Side chains at the interface between a minibinder and a phosphotransferase IIB component

The starting design is a 78-residue minibinder that lays two helices and a pair of short strands against its target, the lichenan-specific phosphotransferase enzyme IIB component from Gammaproteobacteria.

Starting design: GLTVFPDGLVYSDEDKREFMRKMQAGDAEMERVAALLDDDDLSELGRAEVHAELRRLERNFDRTVRDFIAIGARRAAQ

Target: MTTKIFLCCAAGMSTSMVVNNMLKAAEERKVDVEIKAYSISEFEDVVNQYDICLVAPQVSYKFNDFNKRCEEEGKKCAKINMMLYGTLNGDEILTQALALKSS

The two are predicted to dock like this:
Amino acid sequence: MTTKIFLCCAAGMSTSMVVNNMLKAAEERKVDVEIKAYSISEFEDVVNQYDICLVAPQVSYKFNDFNKRCEEEGKKCAKINMMLYGTLNGDEILTQALALKSS
Amino acid sequence: GLTVFPDGLVYSDEDKREFMRKMQAGDAEMERVAALLDDDDLSELGRAEVHAELRRLERNFDRTVRDFIAIGARRAAQ
């Protein structure tokens, strides 16, 4: 079963680098995932299509709202750690996202 | 000391501390600005101005991250 993860972010190039590194890590670990980035304005359009929402540091002020909405839809939500994001550590971000699925 | 990260990026402890300082300061400023939207009496123009400021702060975060990546790449080339 495919785990569907979306990153909620502002417009910017750094998020695509994080997503690419998460996908590389998933391929290496042979984990079946779908990962895509969306803007905060797209959150309501996509939240029901995914299992997990990761909130990028650029939009961390939205976390409480997004987490509440995710809970209402039976979905998981977490903030992405600033240092993991800034160092493009997609492997650890993926690990933390997958841990949400089993909690 | 220097730490090697994914994609070969290399950082000192000082690089990481300065990055965290900038990111945490930006986060606090965004929280303060976003809280202005809690005012039910804010005009439509006032709401538009707050959202424009939030967009500016979001772009500043992205620049901070891009600059941090550039630092790590430059150190890796040394």
């Amino acid at each position: 079963m495919t785990t569907k993860i979306f990153l909620c972010c502002a417009a910017g190039m750094s998020t695509s680098m994080v997503v690419n590194n998460m996908l590389k890590a998933a391929e290496e670990r042979k984990v079946d995932v779908e990962i895509k980035a969306y803007s905060i304005s797209e959150f309501e359009d996509v939240v029901n299509q995914y299992d997990i929402c990761l909130v990028a540091p650029q939009v961390s002020y939205k976390f409480n709202d997004f987490n509440k909405r995710c809970e209402e839809e039976g979905k998981k939500c977490a903030k992405i750690n600033m240092m993991l994001y800034g160092t493009l550590n997609g492997d650890e971000i993926l690990t933390q996202a997958l841990a949400l699925k089993s909690s | 000391g220097l730490t090697v990260f994914p994609d070969g990026l290399v950082y000192s402890d000082e690089d990481k501390r300065e990055f965290m300082r900038k990111m945490q300061a930006g986060d606090a400023e965004m929280e303060r600005v976003a809280a202005l939207l809690d005012d039910d009496d804010l005009s439509e123009l006032g709401r538009a101005e707050v959202h424009a400021e939030l967009r500016r702060l979001e772009r500043n975060f992205d620049r901070t991250v891009r600059d941090f990546i550039a630092i790590g790449a430059r150190r890796a080339a040394q």

The binder's first helix runs across the target's Met82 and Met83 toward Tyr61, where both binder helices make contact. The second helix returns past the target's Gln58 and Ser14 to Gly86, while the strands rest on Thr87 and Leu88. Every structure and binding outcome here is computed, and none is measured. Each round tries one or more swaps on the working design, the best binder so far.

1. Do F19Q, M20Y, Q24I and V65L improve binding to the target? No, predicted binding gets worse, and the swaps are dropped. In the first helix, binder Phe19 lies against target Met83 and Gly86, whereas glutamine finds no lasting partner. Binder Tyr20 loses target Met82, Leu65 loses target Ser14, and position 24 stays peripheral. Poorer coverage of the methionine patch is a plausible cause, though no single swap can be blamed.

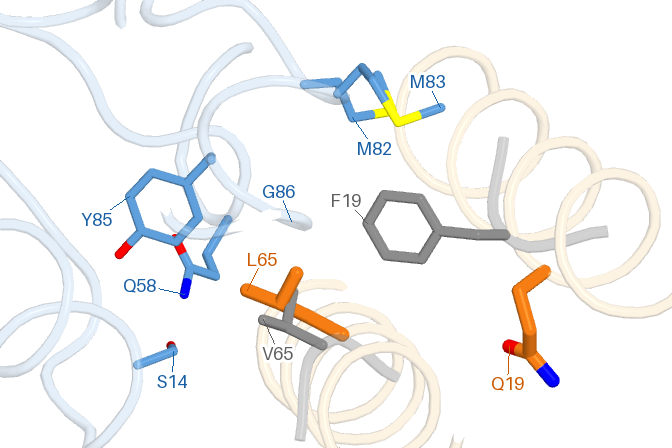
V65L and F19Q are shown with old side chains in gray, new ones in orange, and target residues including Ser14, Met83, Tyr85 and Gly86 in blue. Each close-up shows one of several predicted models, with close polar atoms joined by dashes; the text goes by what most predictions agree on, which may be fewer bonds.

2. Does F68I undermine what the working design already does well? Yes, modelled binding weakens, so Phe68 stays. From the second helix, its ring spans target Met83, Gly86 and Thr87, while isoleucine reaches only Gly86. Both side chains are hydrophobic, which suggests that this site needs the ring's breadth as well as its greasiness.

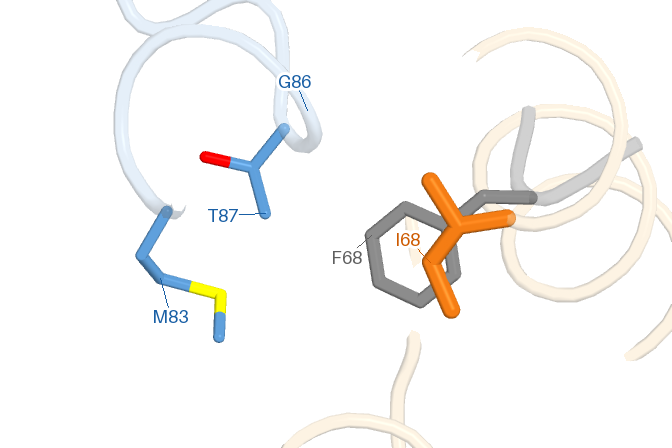
F68I is shown with target Met83, Gly86 and Thr87.

3. Would K16M and M30L be a step backward for this binder? No, the prediction is more like standing still, and neither is kept. Binder Met16 rests on target Met83 as lysine does, and Leu30 retains methionine's contacts with target Gln58 and Tyr61. The charge at position 16 seems dispensable.

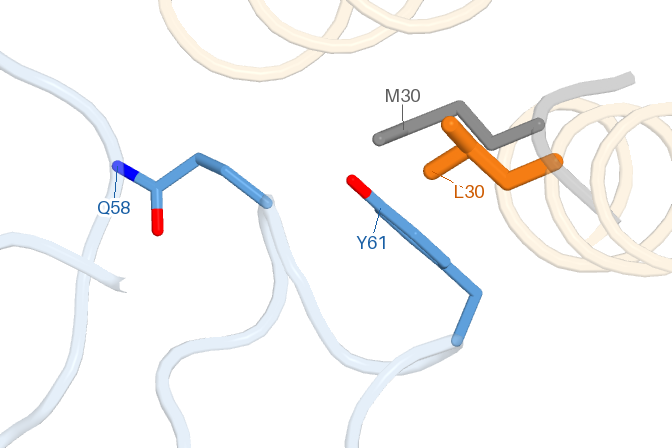
M30L is shown with target Gln58 and Tyr61.

4. What happens to binding when the binder carries F5S and D27F? It is predicted to deteriorate, and both are discarded. Binder Asp27 hydrogen-bonds to target Ser60; phenylalanine still touches Ser60 and Met82 but cannot make that bond. On the first strand, the small Ser5 only grazes target Thr87, where Phe5 sits against it. Either loss could matter.

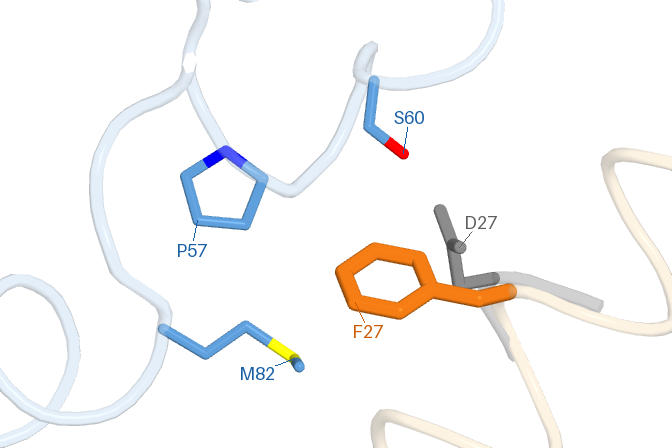
D27F is shown beside target Pro57, Ser60 and Met82.

5. Does Y11H improve binding to the target? Yes, predicted binding improves, and His11 enters the working design. On the second strand, binder Tyr11 leans on target Thr87, yet histidine holds no consistent contact. Elsewhere, binder Asp62 meets target Met13 but loses its hydrogen bond to Ser14, and binder Glu31 leaves target Tyr61. These contacts do not readily explain the gain.

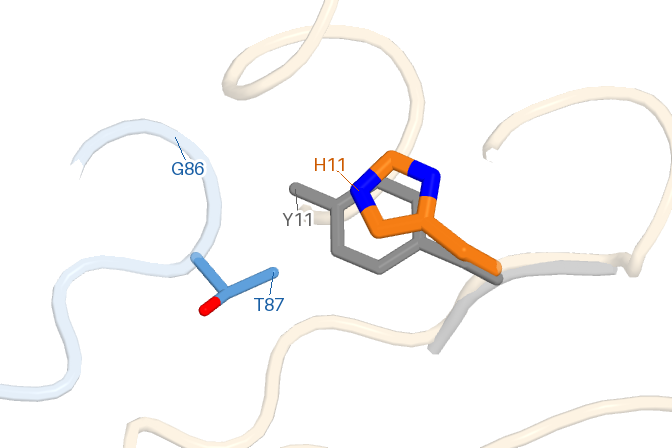
Y11H is shown with target Gly86 and Thr87.

6. Do E58F and I69L undermine the working design? Yes, predicted binding falls sharply, and neither is kept. Binder Phe58 covers target Ala10, Val59 and Tyr61 as glutamate does, but the hydrogen bonds from binder Glu58 and Arg55 to that tyrosine disappear. Binder Leu69 still touches target Leu88, while binder Leu9 comes away from the target. Replacing the tyrosine's polar partner with a bulky ring may be costly, though I69L could contribute.

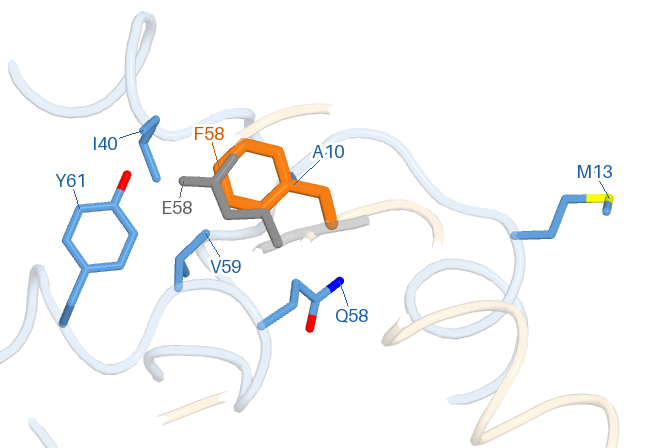
E58F is shown among target residues including Ala10, Val59 and Tyr61.

7. Would M30Q be a step backward? No, computed binding stays about the same, and Met30 remains. Binder Gln30 keeps contact with target Tyr61 and adds a hydrogen bond to the backbone of Gln58. Meanwhile, binder Arg55 loses its bond to target Tyr61, and binder Phe61 leaves target Pro57. The gain and losses may cancel.

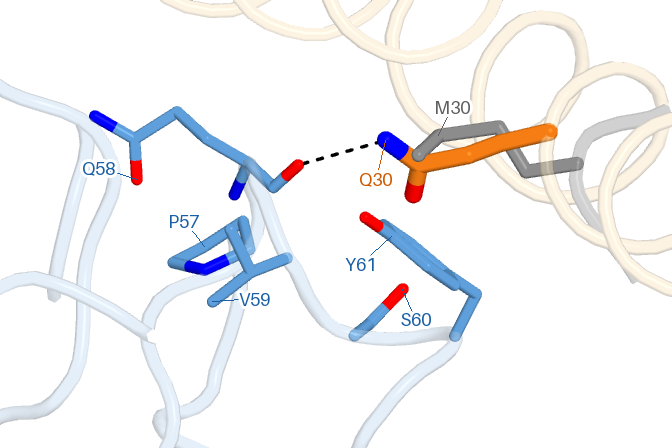
M30Q is shown along the target stretch from Pro57 to Tyr61.

8. What happens to binding with F5N, K16M, R59K and F61W? It is expected to deteriorate greatly, so the set is dropped. Binder Asn5 and Met16 keep their predecessors' partners, and Lys59 gives up only a glancing touch on target Met13. Binder Trp61 reaches beyond target Pro57 and Gln58 to Met82, while binder Met23 loses target Pro57. The larger ring may crowd its neighbours, but its effect is not isolated.

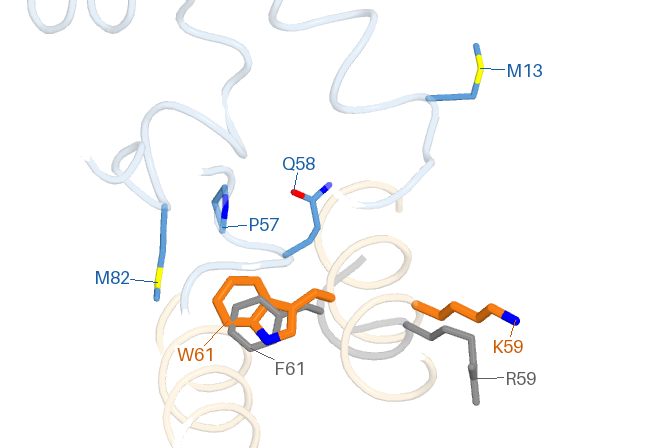
F61W and R59K are shown with target Met13, Pro57, Gln58 and Met82.

9. Do E31N and F61V improve binding to the target? Yes, by a large predicted margin, and both join the working design. Binder Asn31 settles against target Tyr61, where glutamate has no stable contact. Binder Val61 keeps target Gln58 and gives up Pro57, while binder Met30 regains target Gln58. A neutral amide at 31 and less bulk at 61 may let the helices seat better, though the credit cannot be divided.

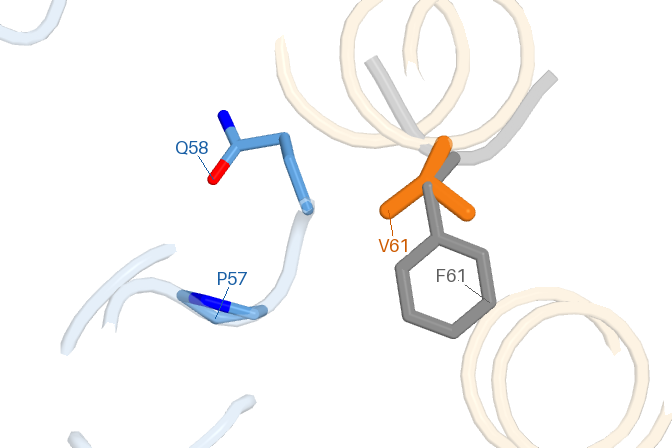
F61V is shown with target Pro57 and Gln58.

10. Do M30F, R55V, D62N and F68W undermine what the working design does well? Yes, severely in the prediction, and all are discarded. Beforehand, binder Arg55 and Asp62 hydrogen-bond to target Tyr61 and Gln58 respectively, while binder Met30 and Phe68 supply nonpolar packing. The variant cannot be placed reliably, so its contacts are unknown. Enlarging the packing residues while altering the polar ones may be more than the interface can absorb.

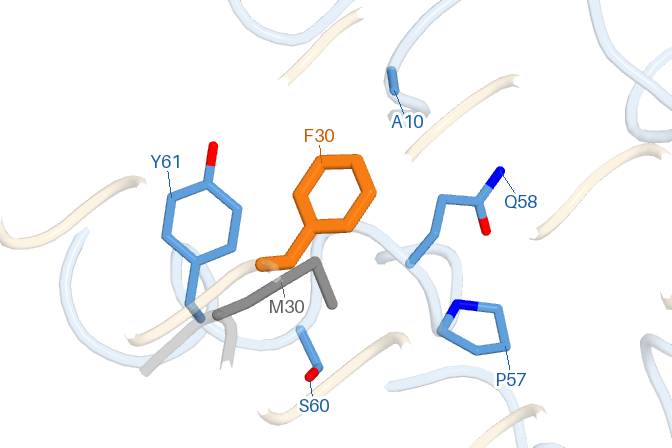
M30F is shown with target residues including Gln58, Ser60 and Tyr61.

11. Would F5D and V61M set this binder back? No, modelled binding holds level, and the working design is unchanged. Binder Asp5 still meets target Thr87, and binder Met61, like valine, touches target Gln58. Position 61 apparently accepts a longer, flexible side chain, and position 5 seems not to need a ring.

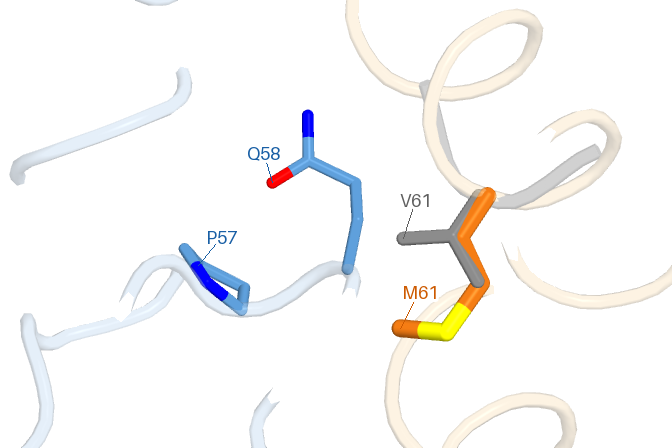
V61M is shown beside target Pro57 and Gln58.

12. What happens when the binder carries F19Y, M30L, N31D and V61F? Predicted binding deteriorates, and none is kept. Binder Tyr19 retains its packing and adds hydrogen bonds to the backbone of target Met82 and Gly86. However, binder Asp31 scarcely reaches target Tyr61, Leu30 loses target Gln58, and Phe61 returns to target Pro57. Restoring an acid at 31 and a ring at 61 plausibly gives back some of round 9's gain, despite the extra bonds.

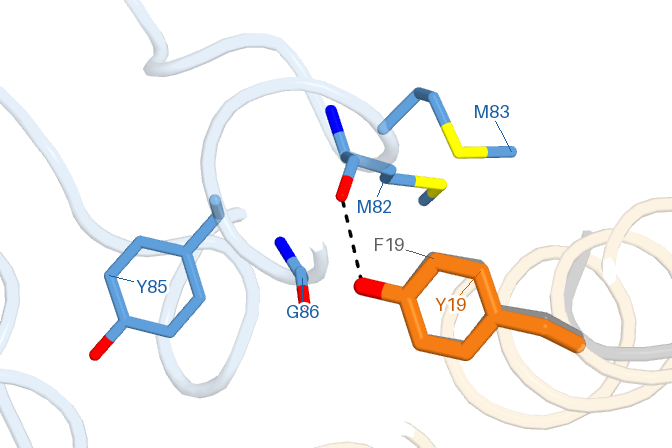
F19Y is shown with target Met82, Met83, Tyr85 and Gly86.

13. Do F19E, L54I, F68Q and I69M improve binding? No, computed binding is far worse, and the swaps are dropped. In the working design, binder Phe19 and Phe68 both cover target Met83 and Gly86, Leu54 meets target Tyr61, and Ile69 meets target Leu88. No dependable arrangement emerges for the variant. Turning both rings into polar side chains probably strips that cover, in keeping with rounds 1 and 2.

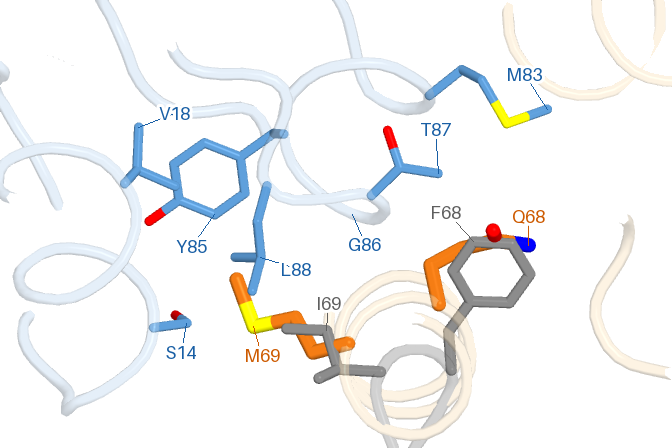
I69M and F68Q are shown with target residues including Met83, Gly86, Thr87 and Leu88.

14. Does M30L alone undermine the working design? No, it keeps pace in the prediction, and Met30 stays. Binder Leu30 holds on to target Tyr61 but no longer reaches Gln58. Together with rounds 3 and 7, this suggests that several medium-sized side chains serve equally well here.

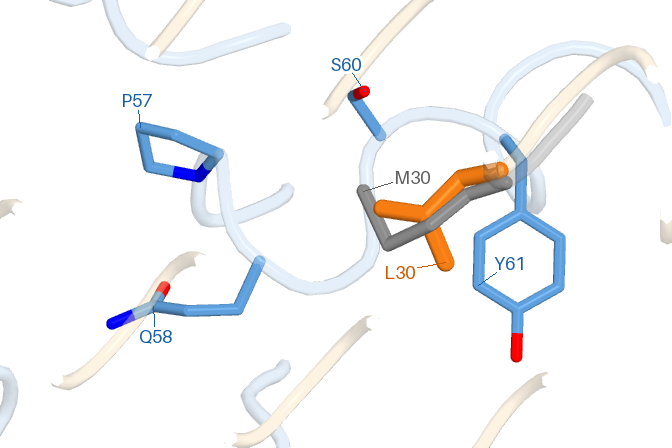
M30L is shown with target Pro57, Gln58, Ser60 and Tyr61.

15. Would D7A, H11Y, K16Q and D62E be a step backward? No, they are a predicted step forward, and all are carried on. Binder Glu62, a carbon longer than aspartate, keeps the hydrogen bond to target Gln58, touches Gly12, and bonds to the backbone of Met13 and Ser14 as well as the Ser14 side chain. Backbone NH groups at the start of a helix suit a carboxylate, so this is an attractive explanation, though it is not tested alone. Binder Ala7 loses a bond to target Asn21 but keeps Leu88, binder Tyr11 regains target Thr87, and binder Gln16 stays on target Met83.

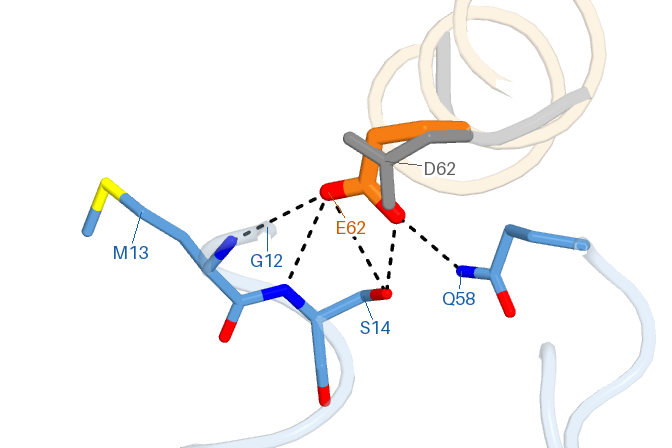
D62E is shown with target Gly12, Met13, Ser14 and Gln58.

16. What happens to binding with F5V, M23L, L54Y and V65E? It is predicted to deteriorate steeply, and the working design stands. Before the swaps, binder Phe5 touches target Thr87, Met23 lies on target Pro57 and Met82, Leu54 on target Tyr61, and Val65 on target Tyr85. The variant's placement is too uncertain to read contacts from. A charge at nonpolar position 65 and added bulk at 54 are both reasonable suspects.

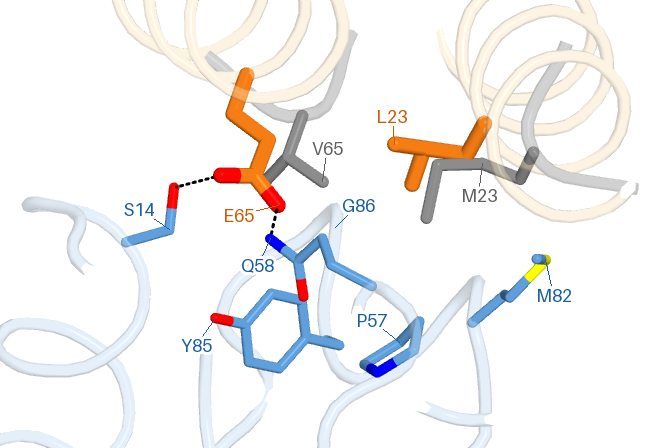
V65E and M23L are shown with target residues including Ser14, Pro57, Met82 and Tyr85.

17. Do Y11W, Q24H, A34I and I69E improve binding to the target? No, they make modelled binding much worse and are set aside. Binder Ile69 ordinarily sits against target Met17 and Leu88, unfriendly company for a carboxylate. Binder Ala34, against target Tyr61, and Tyr11, against target Thr87, both grow larger, while position 24 starts at the margin. With no trustworthy model of the new complex, buried charge and crowding remain conjectures.

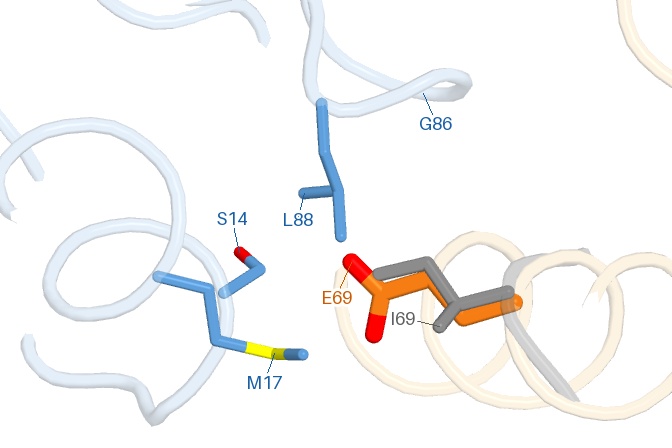
I69E is shown with target Ser14, Met17, Gly86 and Leu88, with the variant laid onto the earlier design's pose.

18. Does F5H undermine what the working design does well? No, predicted binding keeps pace, and Phe5 is retained. Histidine rests on target Thr87 as phenylalanine does, and binder Ile69 slips off target Met17 at no evident cost. As in round 11, this strand position appears tolerant of polar side chains.

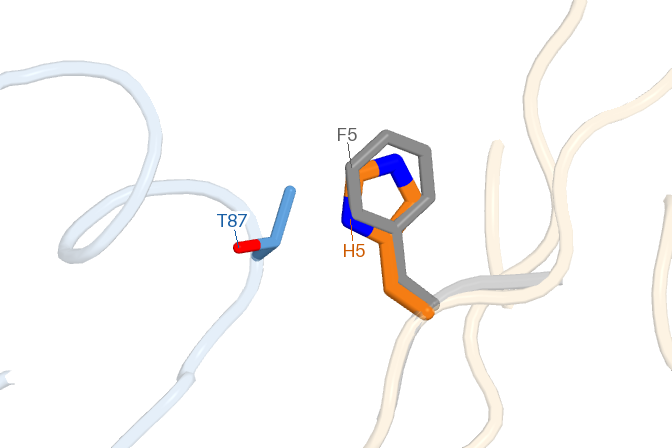
F5H is shown beside target Thr87.

The best design overall comes from round 15. It has a confidently modelled interface and is predicted to bind far better than the start. It carries D7A, K16Q, E31N, F61V and D62E, with position 11 back at tyrosine.

Final design: GLTVFPAGLVYSDEDQREFMRKMQAGDAEMNRVAALLDDDDLSELGRAEVHAELRRLERNVERTVRDFIAIGARRAAQ

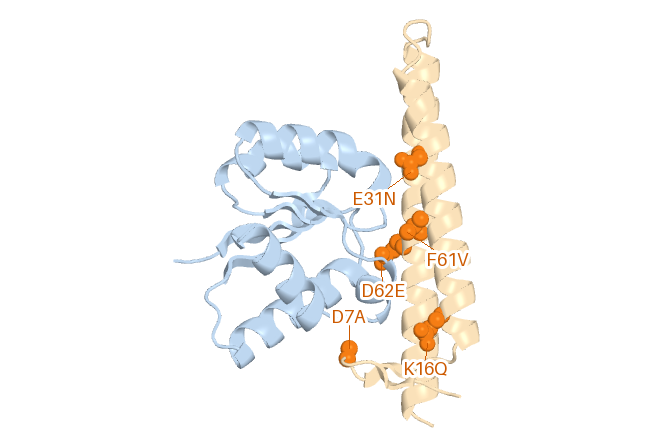
The whole final complex is shown with the target in pale blue, the binder in pale orange, and side chains that differ from the start as orange spheres.

Against this target, the predictions favor broad hydrophobic cover from target Met82 to Leu88. Binder Phe19 and Phe68 supply it, supported by Met20, Met23, Val65 and Ile69. The case for Phe68 is the most direct, since changing it alone to isoleucine lowers predicted binding.

They also favor well-placed polar partners: binder Glu62 at target Met13, Ser14 and Gln58, binder Asp27 at target Ser60, and binder Glu58 with a neutral Asn31 at target Tyr61. Binder position 61 does best in designs with valine or methionine. Most of these preferences are inferred from combined swaps. Binder positions 5 and 16 look more forgiving, and position 30 accepts methionine, leucine or glutamine.

The changes to avoid on the binder are those that accompany poorer predictions: glutamine or glutamate in place of the rings at 19 and 68, a charge at 65 or 69, phenylalanine in place of the acids at 27 or 58, and tryptophan at 61 or 68.